# Design review: a minibinder for the Staphylococcus aureus lipoprotein SAOUHSC_00052

Target, the uncharacterized lipoprotein SAOUHSC_00052: CGIGKEAEVKKSFEKTLSMYPIKNLEDLYDKEGYRDDQFDKNDKGTWIINSEMVIQPNNEDMVAKGMVLYMNRNTKTTNGYYYVDVTKDEDEGKPHDNEKRYPVKMVDNKIIPTKEIKDEKIKKEIENFKFFVQYGDFKNLKNYKDGDISYNPEVPSYSAKYQLTNDDYNVKQLRKRYDIPTSKAPKLLLKGSGNLKGSSVGYKDIEFTFVEKKEENIYFSDSLDYKKSGDV

Starting binder, 78 residues: MKEVEAEVVSKKRNILDAKVELDGKEYDVDIRDSHGSLFVFVENLKDAIVKVDYKNKKVIIEKKGERVIIDVERSKAK

Predicted complex (target, then binder):
Amino acid sequence: CGIGKEAEVKKSFEKTLSMYPIKNLEDLYDKEGYRDDQFDKNDKGTWIINSEMVIQPNNEDMVAKGMVLYMNRNTKTTNGYYYVDVTKDEDEGKPHDNEKRYPVKMVDNKIIPTKEIKDEKIKKEIENFKFFVQYGDFKNLKNYKDGDISYNPEVPSYSAKYQLTNDDYNVKQLRKRYDIPTSKAPKLLLKGSGNLKGSSVGYKDIEFTFVEKKEENIYFSDSLDYKKSGDV
Amino acid sequence: MKEVEAEVVSKKRNILDAKVELDGKEYDVDIRDSHGSLFVFVENLKDAIVKVDYKNKKVIIEKKGERVIIDVERSKAK
């Protein structure tokens, strides 16, 4: 990747990441995503947002917990689900039906289960859930050092990799909100696809990796995607 | 068209990592299944066609008469 292309990739991530934080999720109804000429002119689009924490310490079960919301800008309505997926170490990489889903909707910036939940722990997890877009802050993105930038024009796709410190604001936020069992500073991986010169967000994926050992699988993922509402 | 097989290195939740050999070169392929889309990340791939079939959960990469098909749903890591 040449110097000019590296700068374009960084600028593309900055466009998306400068939206962080969006403390009130319903503000996304008013934010424009990437629109190409394939969009119906009357379709305002649908945001898909996801935050997920995956924890699999040494030779233990993998537990993934997260939420996805489908935020339809045409109707200003939102549905989605909170999920818990437990994968036993011996079953890793195999098909299994371990994911439990708890459907939700959003009303006045509050995420509300749409079915009765008897498990008090799950109820509290949903009640307290925050998407990373609500609290992340990338004003210091330009200060991250030793970035490893890549670009593939054939997809198109691009990525940026950084080594963070535990003093990083976002790292502190994640360690505050999640019981992360490792102490070394994480790596940050940004991934994106779509036209670098587009006017809007496209798909972006943000991954913080908290592993200390080869056999651990401990990471936090956040993603934003914007699609035609008929494709959702 | 010559069919080439991918070596699936890891498969975790919504992320599949594979190695593919096309036109005598090895590529690291990262595929992410993100709630209604498949996203493909491959470094340094040139002069290739990358197709995504989300309905069938497949990624197809074609280069110089070789084709690899990665079935994200059914593939297993070694």

The site lies mostly on the target's strands. It includes an acidic patch (E52, D85, E99) beside A64 and Y83, a region of mixed charge around K191, Y203, D205 and E207, and a strand and loop running from S150 to E154. The starting binder meets the first with R13, the second with D30, R32, F39 and F41, and the third with the loop that begins at V42. All structures here are computed, and whether a substitution strengthens, weakens or maintains binding is likewise calculated rather than measured.

1. V40T with E43D is predicted to improve binding. Binder position 40, on the fourth strand, only grazes target V155 and S157 as either valine or threonine. Loop position 43 rests against target S150 before and after its acidic side chain is shortened. These contacts do not explain the gain, and this step cannot separate the two substitutions. Both are carried forward.

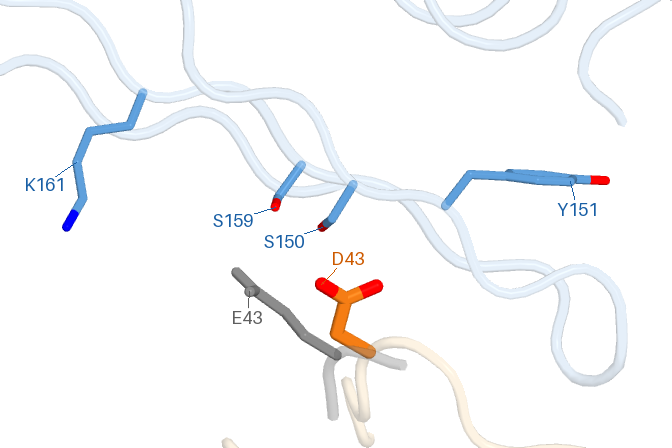
E43D, with the old side chain in gray, the new one in orange, and target S150, Y151, S159 and K161 in blue. These views use one predicted model apiece and draw its polar contacts as dashes; some don't hold up in repeat predictions, and the text doesn't count them.

2. Once A48G is introduced, the binder is expected to hold the target far more loosely than the best design so far. This loop residue hardly reaches target E154 in either form, but elsewhere binder R13 stops packing against target E52 and Y83. Glycine allows more backbone freedom, so the alanine may help by keeping the loop in shape. A48 stays.

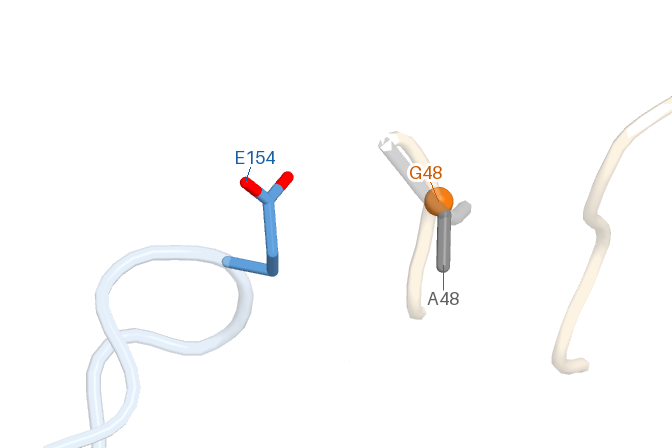
A48G beside target E154.

3. Note on K12R: predicted binding goes up. On the binder's first strand, lysine lies against target Y219; arginine keeps that contact and adds a salt bridge to target E207. Its longer reach and broad charged tip plausibly let it serve both partners. Binder D30 also gains a salt bridge to target K191, and binder R32 now touches target Y203. K12R is kept.

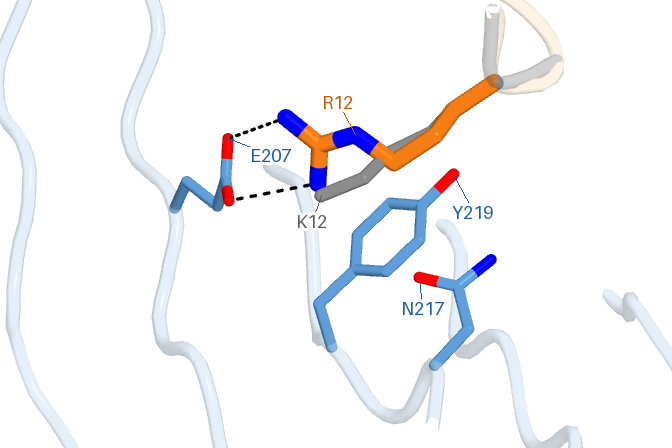
K12R with target E207, N217 and Y219.

4. R12K with R13L sharply weakens modelled binding. Binder position 12 gives up its salt bridge to target E207. In the adjoining loop, leucine at 13 touches target A64 and D85 but cannot replace the arginine's salt bridges to target E52, D85 and E99. Undoing step 3 presumably accounts for some of the loss, and leaving the acidic patch without a positive partner probably adds to it. Neither substitution is retained.

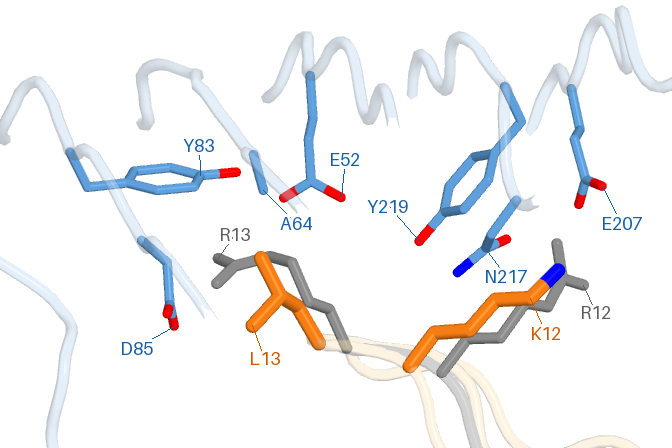
R13L and R12K among target E52, Y83, D85, E207 and Y219.

5. With G36S in place, the binder is predicted to bind much less tightly. Its loop keeps a backbone hydrogen bond to target K227, and the serine adds packing and a hydrogen bond with target D225. However, binder R12 loses target E207 and Y219, and binder R13 loses target Y83. Making room for a side chain here may shift the binder at the expense of more valuable contacts. G36 stays.

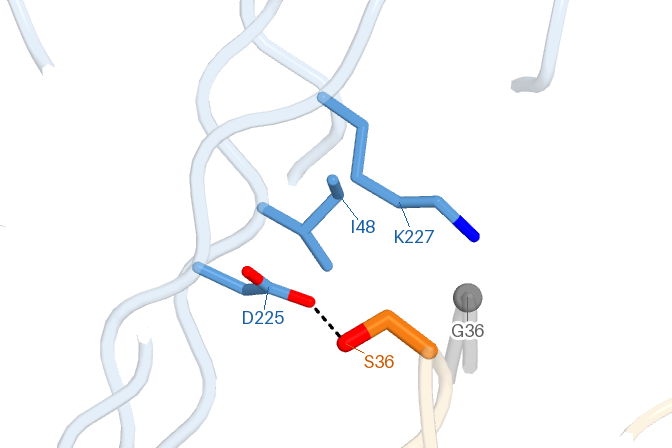
G36S near target I48, D225 and K227.

6. For F39Y, computed binding goes up slightly. The ring, on the binder's fourth strand, still lies against target S193, Y203 and D225, and the new hydroxyl forms a hydrogen bond to that aspartate. The backbone hydrogen bond from binder G36 to target K227 disappears, which may offset part of the benefit. F39Y joins V40T, E43D and K12R in the best design so far.

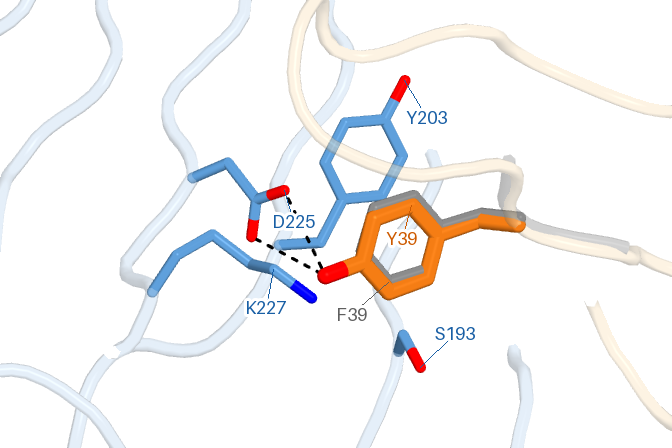
F39Y with target S193, Y203, D225 and K227.

7. D43E is predicted to weaken binding greatly. The longer loop side chain still meets target S150 and gains a salt bridge to target K161, but it also approaches the negative charge of target D148. Elsewhere, binder D30 loses its salt bridge to target K191. Repulsion or a shifted fit could be responsible. This reversal suggests that the shorter acid contributed in step 1, and D43 stays.

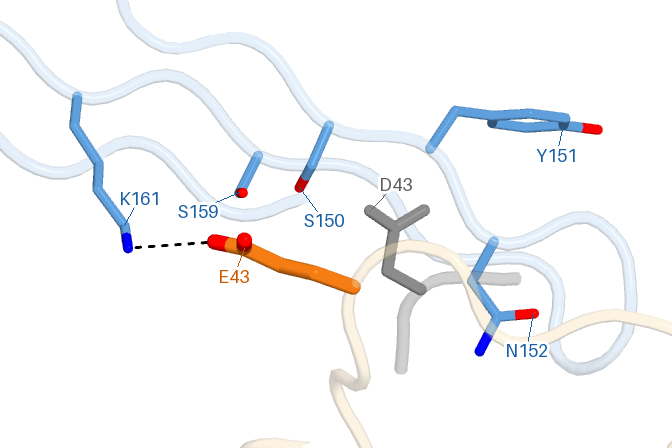
D43E alongside target S150, Y151, N152, S159 and K161.

8. Once N44R and L45Q are made, the binder is expected to bind far more loosely. Its loop position 44, previously just brushing target Y151 and N152, gains a salt bridge to target D148 and a backbone hydrogen bond to target S150. Binder position 45 keeps its backbone bond to target N152 and adds packing there. These gains may come at the cost of the wider fit, since binder D30 loses its bridge to target K191 and binder R32 leaves target Y203. Neither substitution can be singled out, and both are dropped.

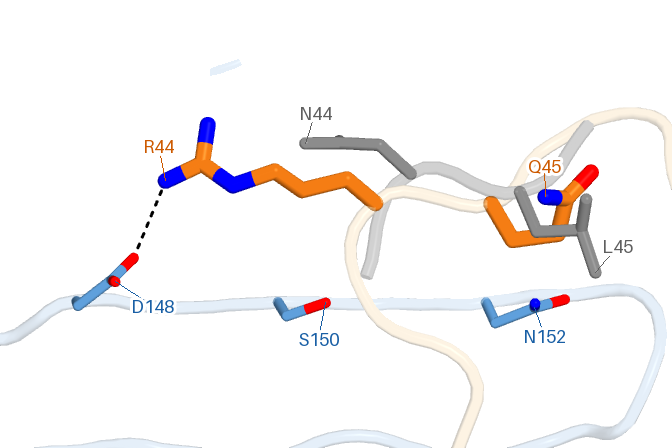
L45Q and N44R near target D148, S150 and N152, with the old binder overlaid on the new pose.

9. Note on S37Y: predicted binding falls steeply. The small loop serine scarcely contacts target D225 and K227, whereas tyrosine leans on that lysine and hydrogen-bonds to target D231. Binder R12 meanwhile trades target E207 and Y219 for target Q56 and E92. As in step 5, added bulk in this loop appears to disturb contacts elsewhere. S37 stays.

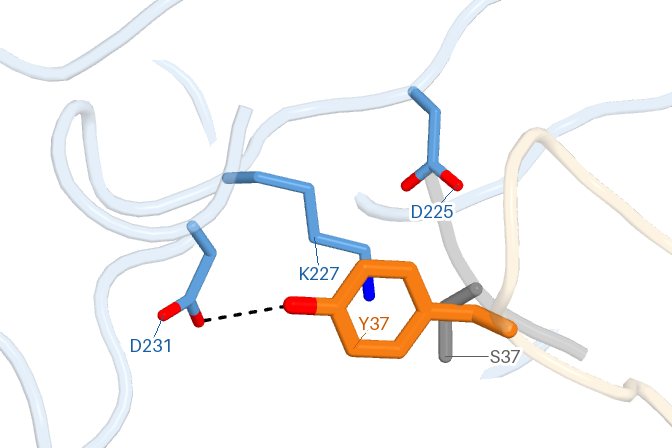
S37Y with target D225, K227 and D231.

10. D43Y with D47R greatly weakens computed binding. In this binder loop, tyrosine keeps the contact with target S150, while arginine keeps the backbone hydrogen bond to target E154 and removes a pairing of like charges. Those local contacts do not explain the loss. Further away, binder R32 and S34 both lose their packing against target Y203, which may reflect a poorer overall fit. The pair is discarded, with the share of each unknown.

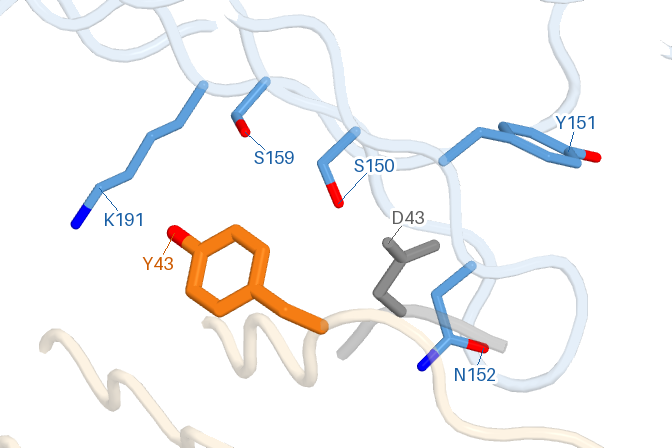
D43Y near target S150, Y151, N152, S159 and K191.

11. With V42K in place, the binder is predicted to bind much more weakly. The valine, just after the binder's fourth strand, makes a backbone hydrogen bond to target N152. The lysine variant cannot be placed reliably on the target, so there are no new contacts to interpret. One possibility is that a compact hydrophobic residue is needed to support this loop. V42 stays.

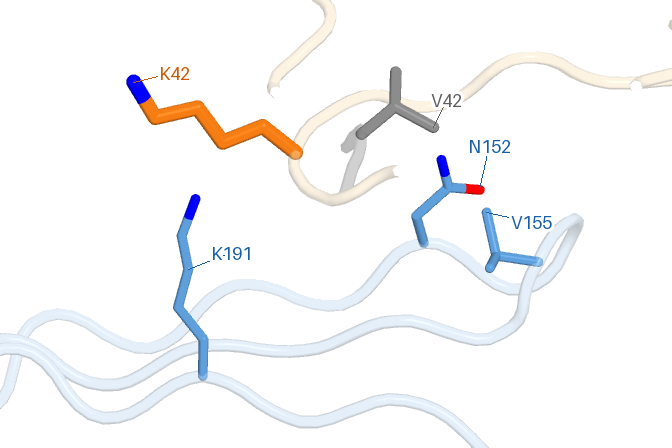
V42K with target N152, V155 and K191.

12. For R32I, modelled binding goes down. Arginine on the binder's third strand lies along target K191 and Y203 and forms salt bridges with target D205 and E207. Isoleucine touches target K191 and D205 but makes neither bridge. Pairing with the two acids seems to be worth more than avoiding the nearby positive lysine, so R32 is retained.

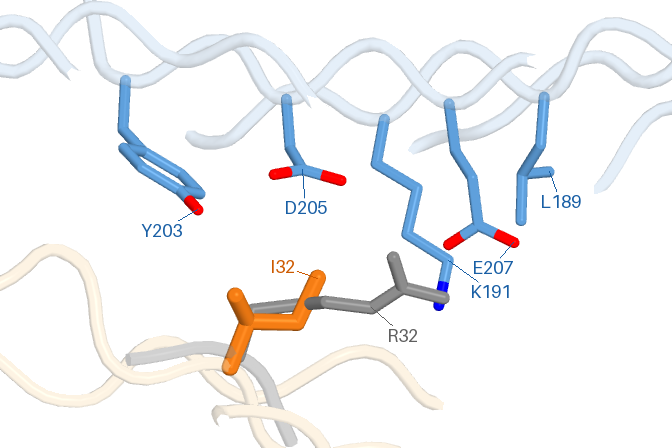
R32I among target L189, K191, Y203, D205 and E207.

13. H35R with D43E has essentially no effect on predicted binding. At binder loop position 35, arginine preserves the histidine's contacts with target N50, V68 and Y70, and adds a hydrogen bond to target Y83 and a salt bridge to target E52. Binder E43 now only skims target I149, S150 and N152, without the close approach to target D148 seen in step 7. The arginine may be compensating for it, or the glutamate may cost less in this arrangement. Neither is carried forward.

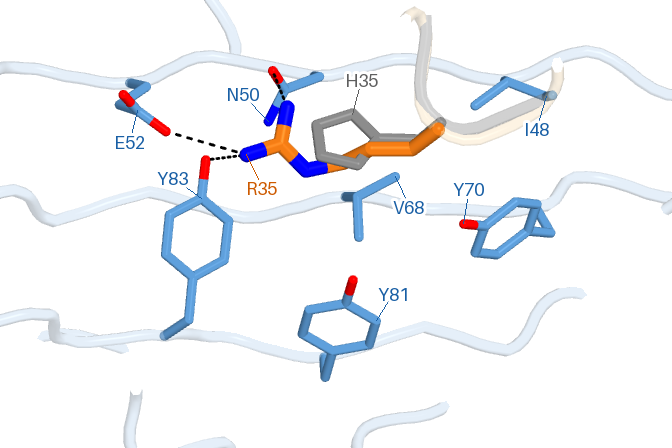
H35R with target N50, E52, V68, Y70 and Y83.

14. Once H35Y is introduced, the binder is expected to bind about as before. Tyrosine keeps the packing against target N50 and V68 and the backbone hydrogen bond to target Y70. Its side chain hydrogen-bonds to target Y83 instead of N50, apparently an even exchange. The best design so far keeps H35.

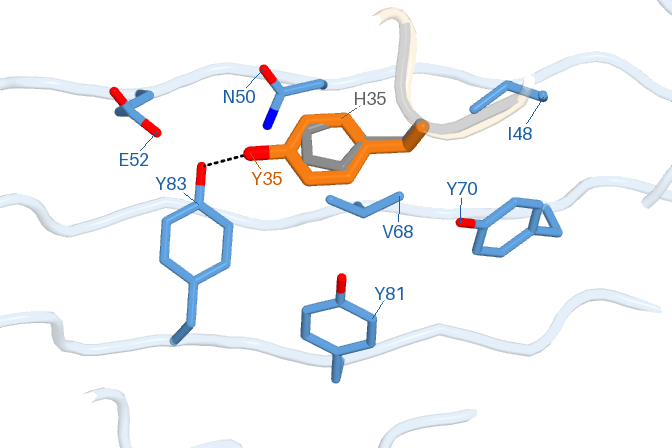
H35Y near target N50, V68, Y70, Y81 and Y83.

15. Note on R13F: computed binding goes down. The ring sits against target A64, Y83, D85 and E99, covering much of the same surface as the arginine, but the salt bridges to target E52, D85 and E99 are gone. Together with the leucine in step 4, this suggests that the patch needs positive charge as well as packing. R13 stays.

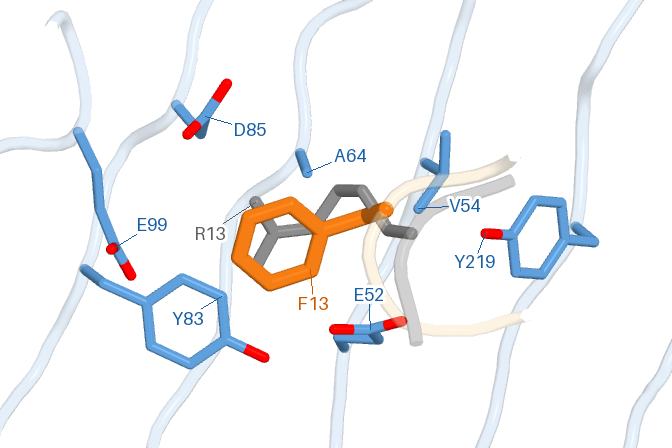
R13F among target E52, A64, Y83, D85 and E99.

16. R12K with F41I is predicted to weaken binding. This time the binder's lysine keeps the salt bridge to target E207, so that bridge may not be the whole of arginine's advantage in step 3. On the binder's fourth strand, isoleucine at 41 still meets target S157 and K191 but lacks the phenylalanine's reach to target G192 and Y203. Either substitution could contribute to the loss, and both are dropped.

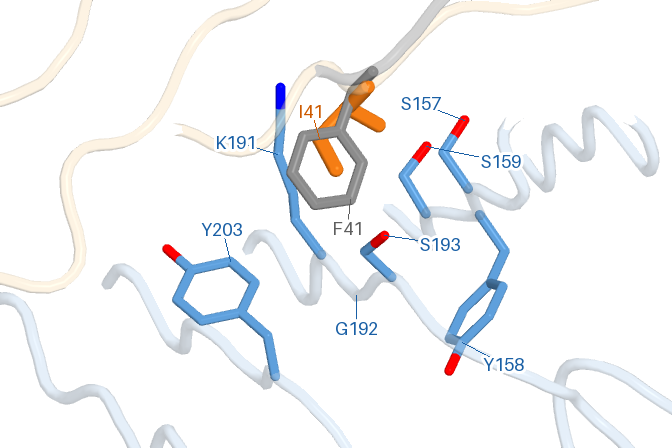
F41I with target S157, K191, G192 and Y203.

17. With H35M in place, the binder is modelled to hold the target much as before. Methionine lies against target N50, V68 and Y83 and retains the backbone hydrogen bond to target Y70, while making no side-chain hydrogen bond. Packing and the backbone bond, shared by every residue tried here, therefore look like the main job of this position. H35 remains.

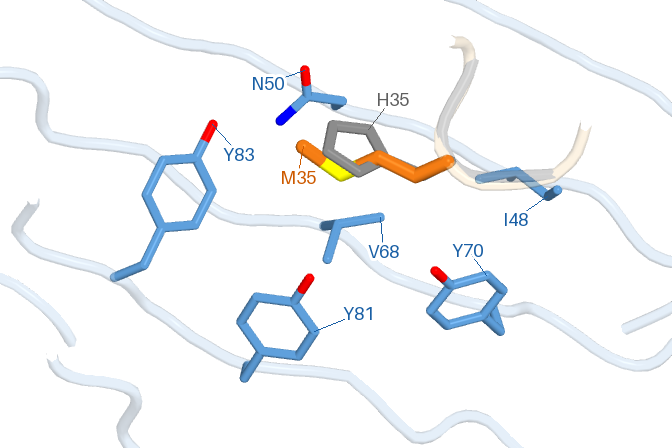
H35M beside target N50, V68, Y70 and Y83.

18. For S34D, predicted binding drops sharply. The binder's loop serine rests against target Y203 and hydrogen-bonds to target D225. Aspartate finds a hydrogen bond to target S223 instead and puts a negative charge next to target D225. Replacing a hydrogen-bond donor with a repelling charge is the likely cause, and binder D30 also loses its salt bridge to target K191. S34 stays.

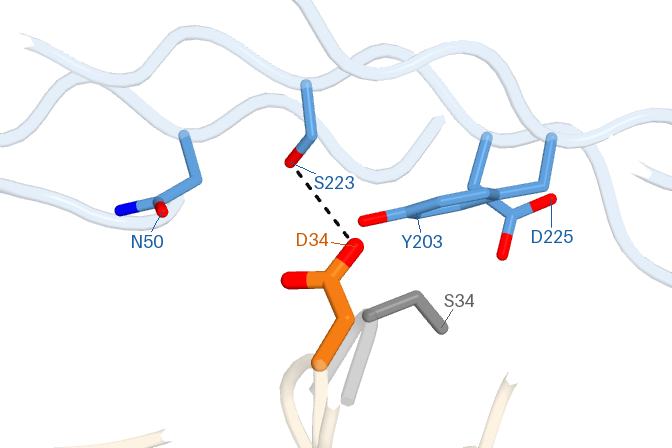
S34D with target N50, Y203, S223 and D225.

The best design overall carries K12R, F39Y, V40T and E43D. It is predicted to bind far better than the starting binder, and its interface is modelled with confidence.

Final binder: MKEVEAEVVSKRRNILDAKVELDGKEYDVDIRDSHGSLYTFVDNLKDAIVKVDYKNKKVIIEKKGERVIIDVERSKAK

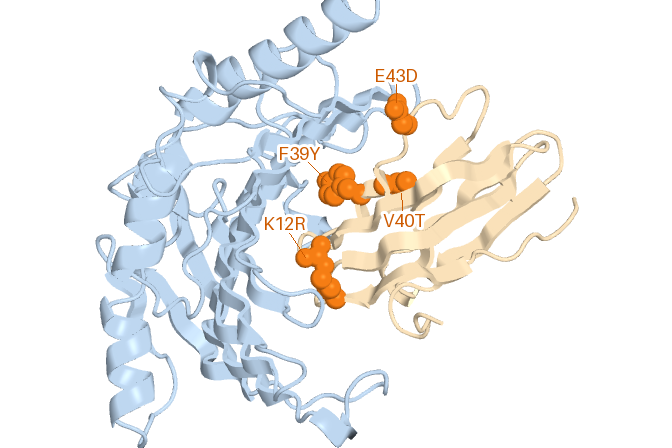
The final complex, with the target in pale blue, the binder in pale orange, and side chains that differ from the start as orange spheres.

The predictions favor a binder that meets this target's acids with arginines: R13 for target E52, D85 and E99, R32 for target D205 and E207, and R12 for target E207 beside Y219. Binder D30 supplies the opposite charge for target K191, though it is never varied. Around target Y203, aromatic rings at binder positions 39 and 41 appear to suit the surface, with the evidence for 41 coming only from a paired substitution. Target D225 is best served by hydroxyl groups, from binder S34 and Y39. Binder position 35 is tolerant, with histidine, tyrosine and methionine doing about equally well.

In the binder's loops, the predictions favor small residues at 36 and 37, valine at 42, aspartate at 43 and alanine over glycine at 48, with the backbone hydrogen bonds to target N152 and E154 intact. They argue against hydrophobic replacements at binder positions 13 and 32, an acid at 34, lysine at 42, and larger loop side chains that gain a local contact while the arginines lose theirs.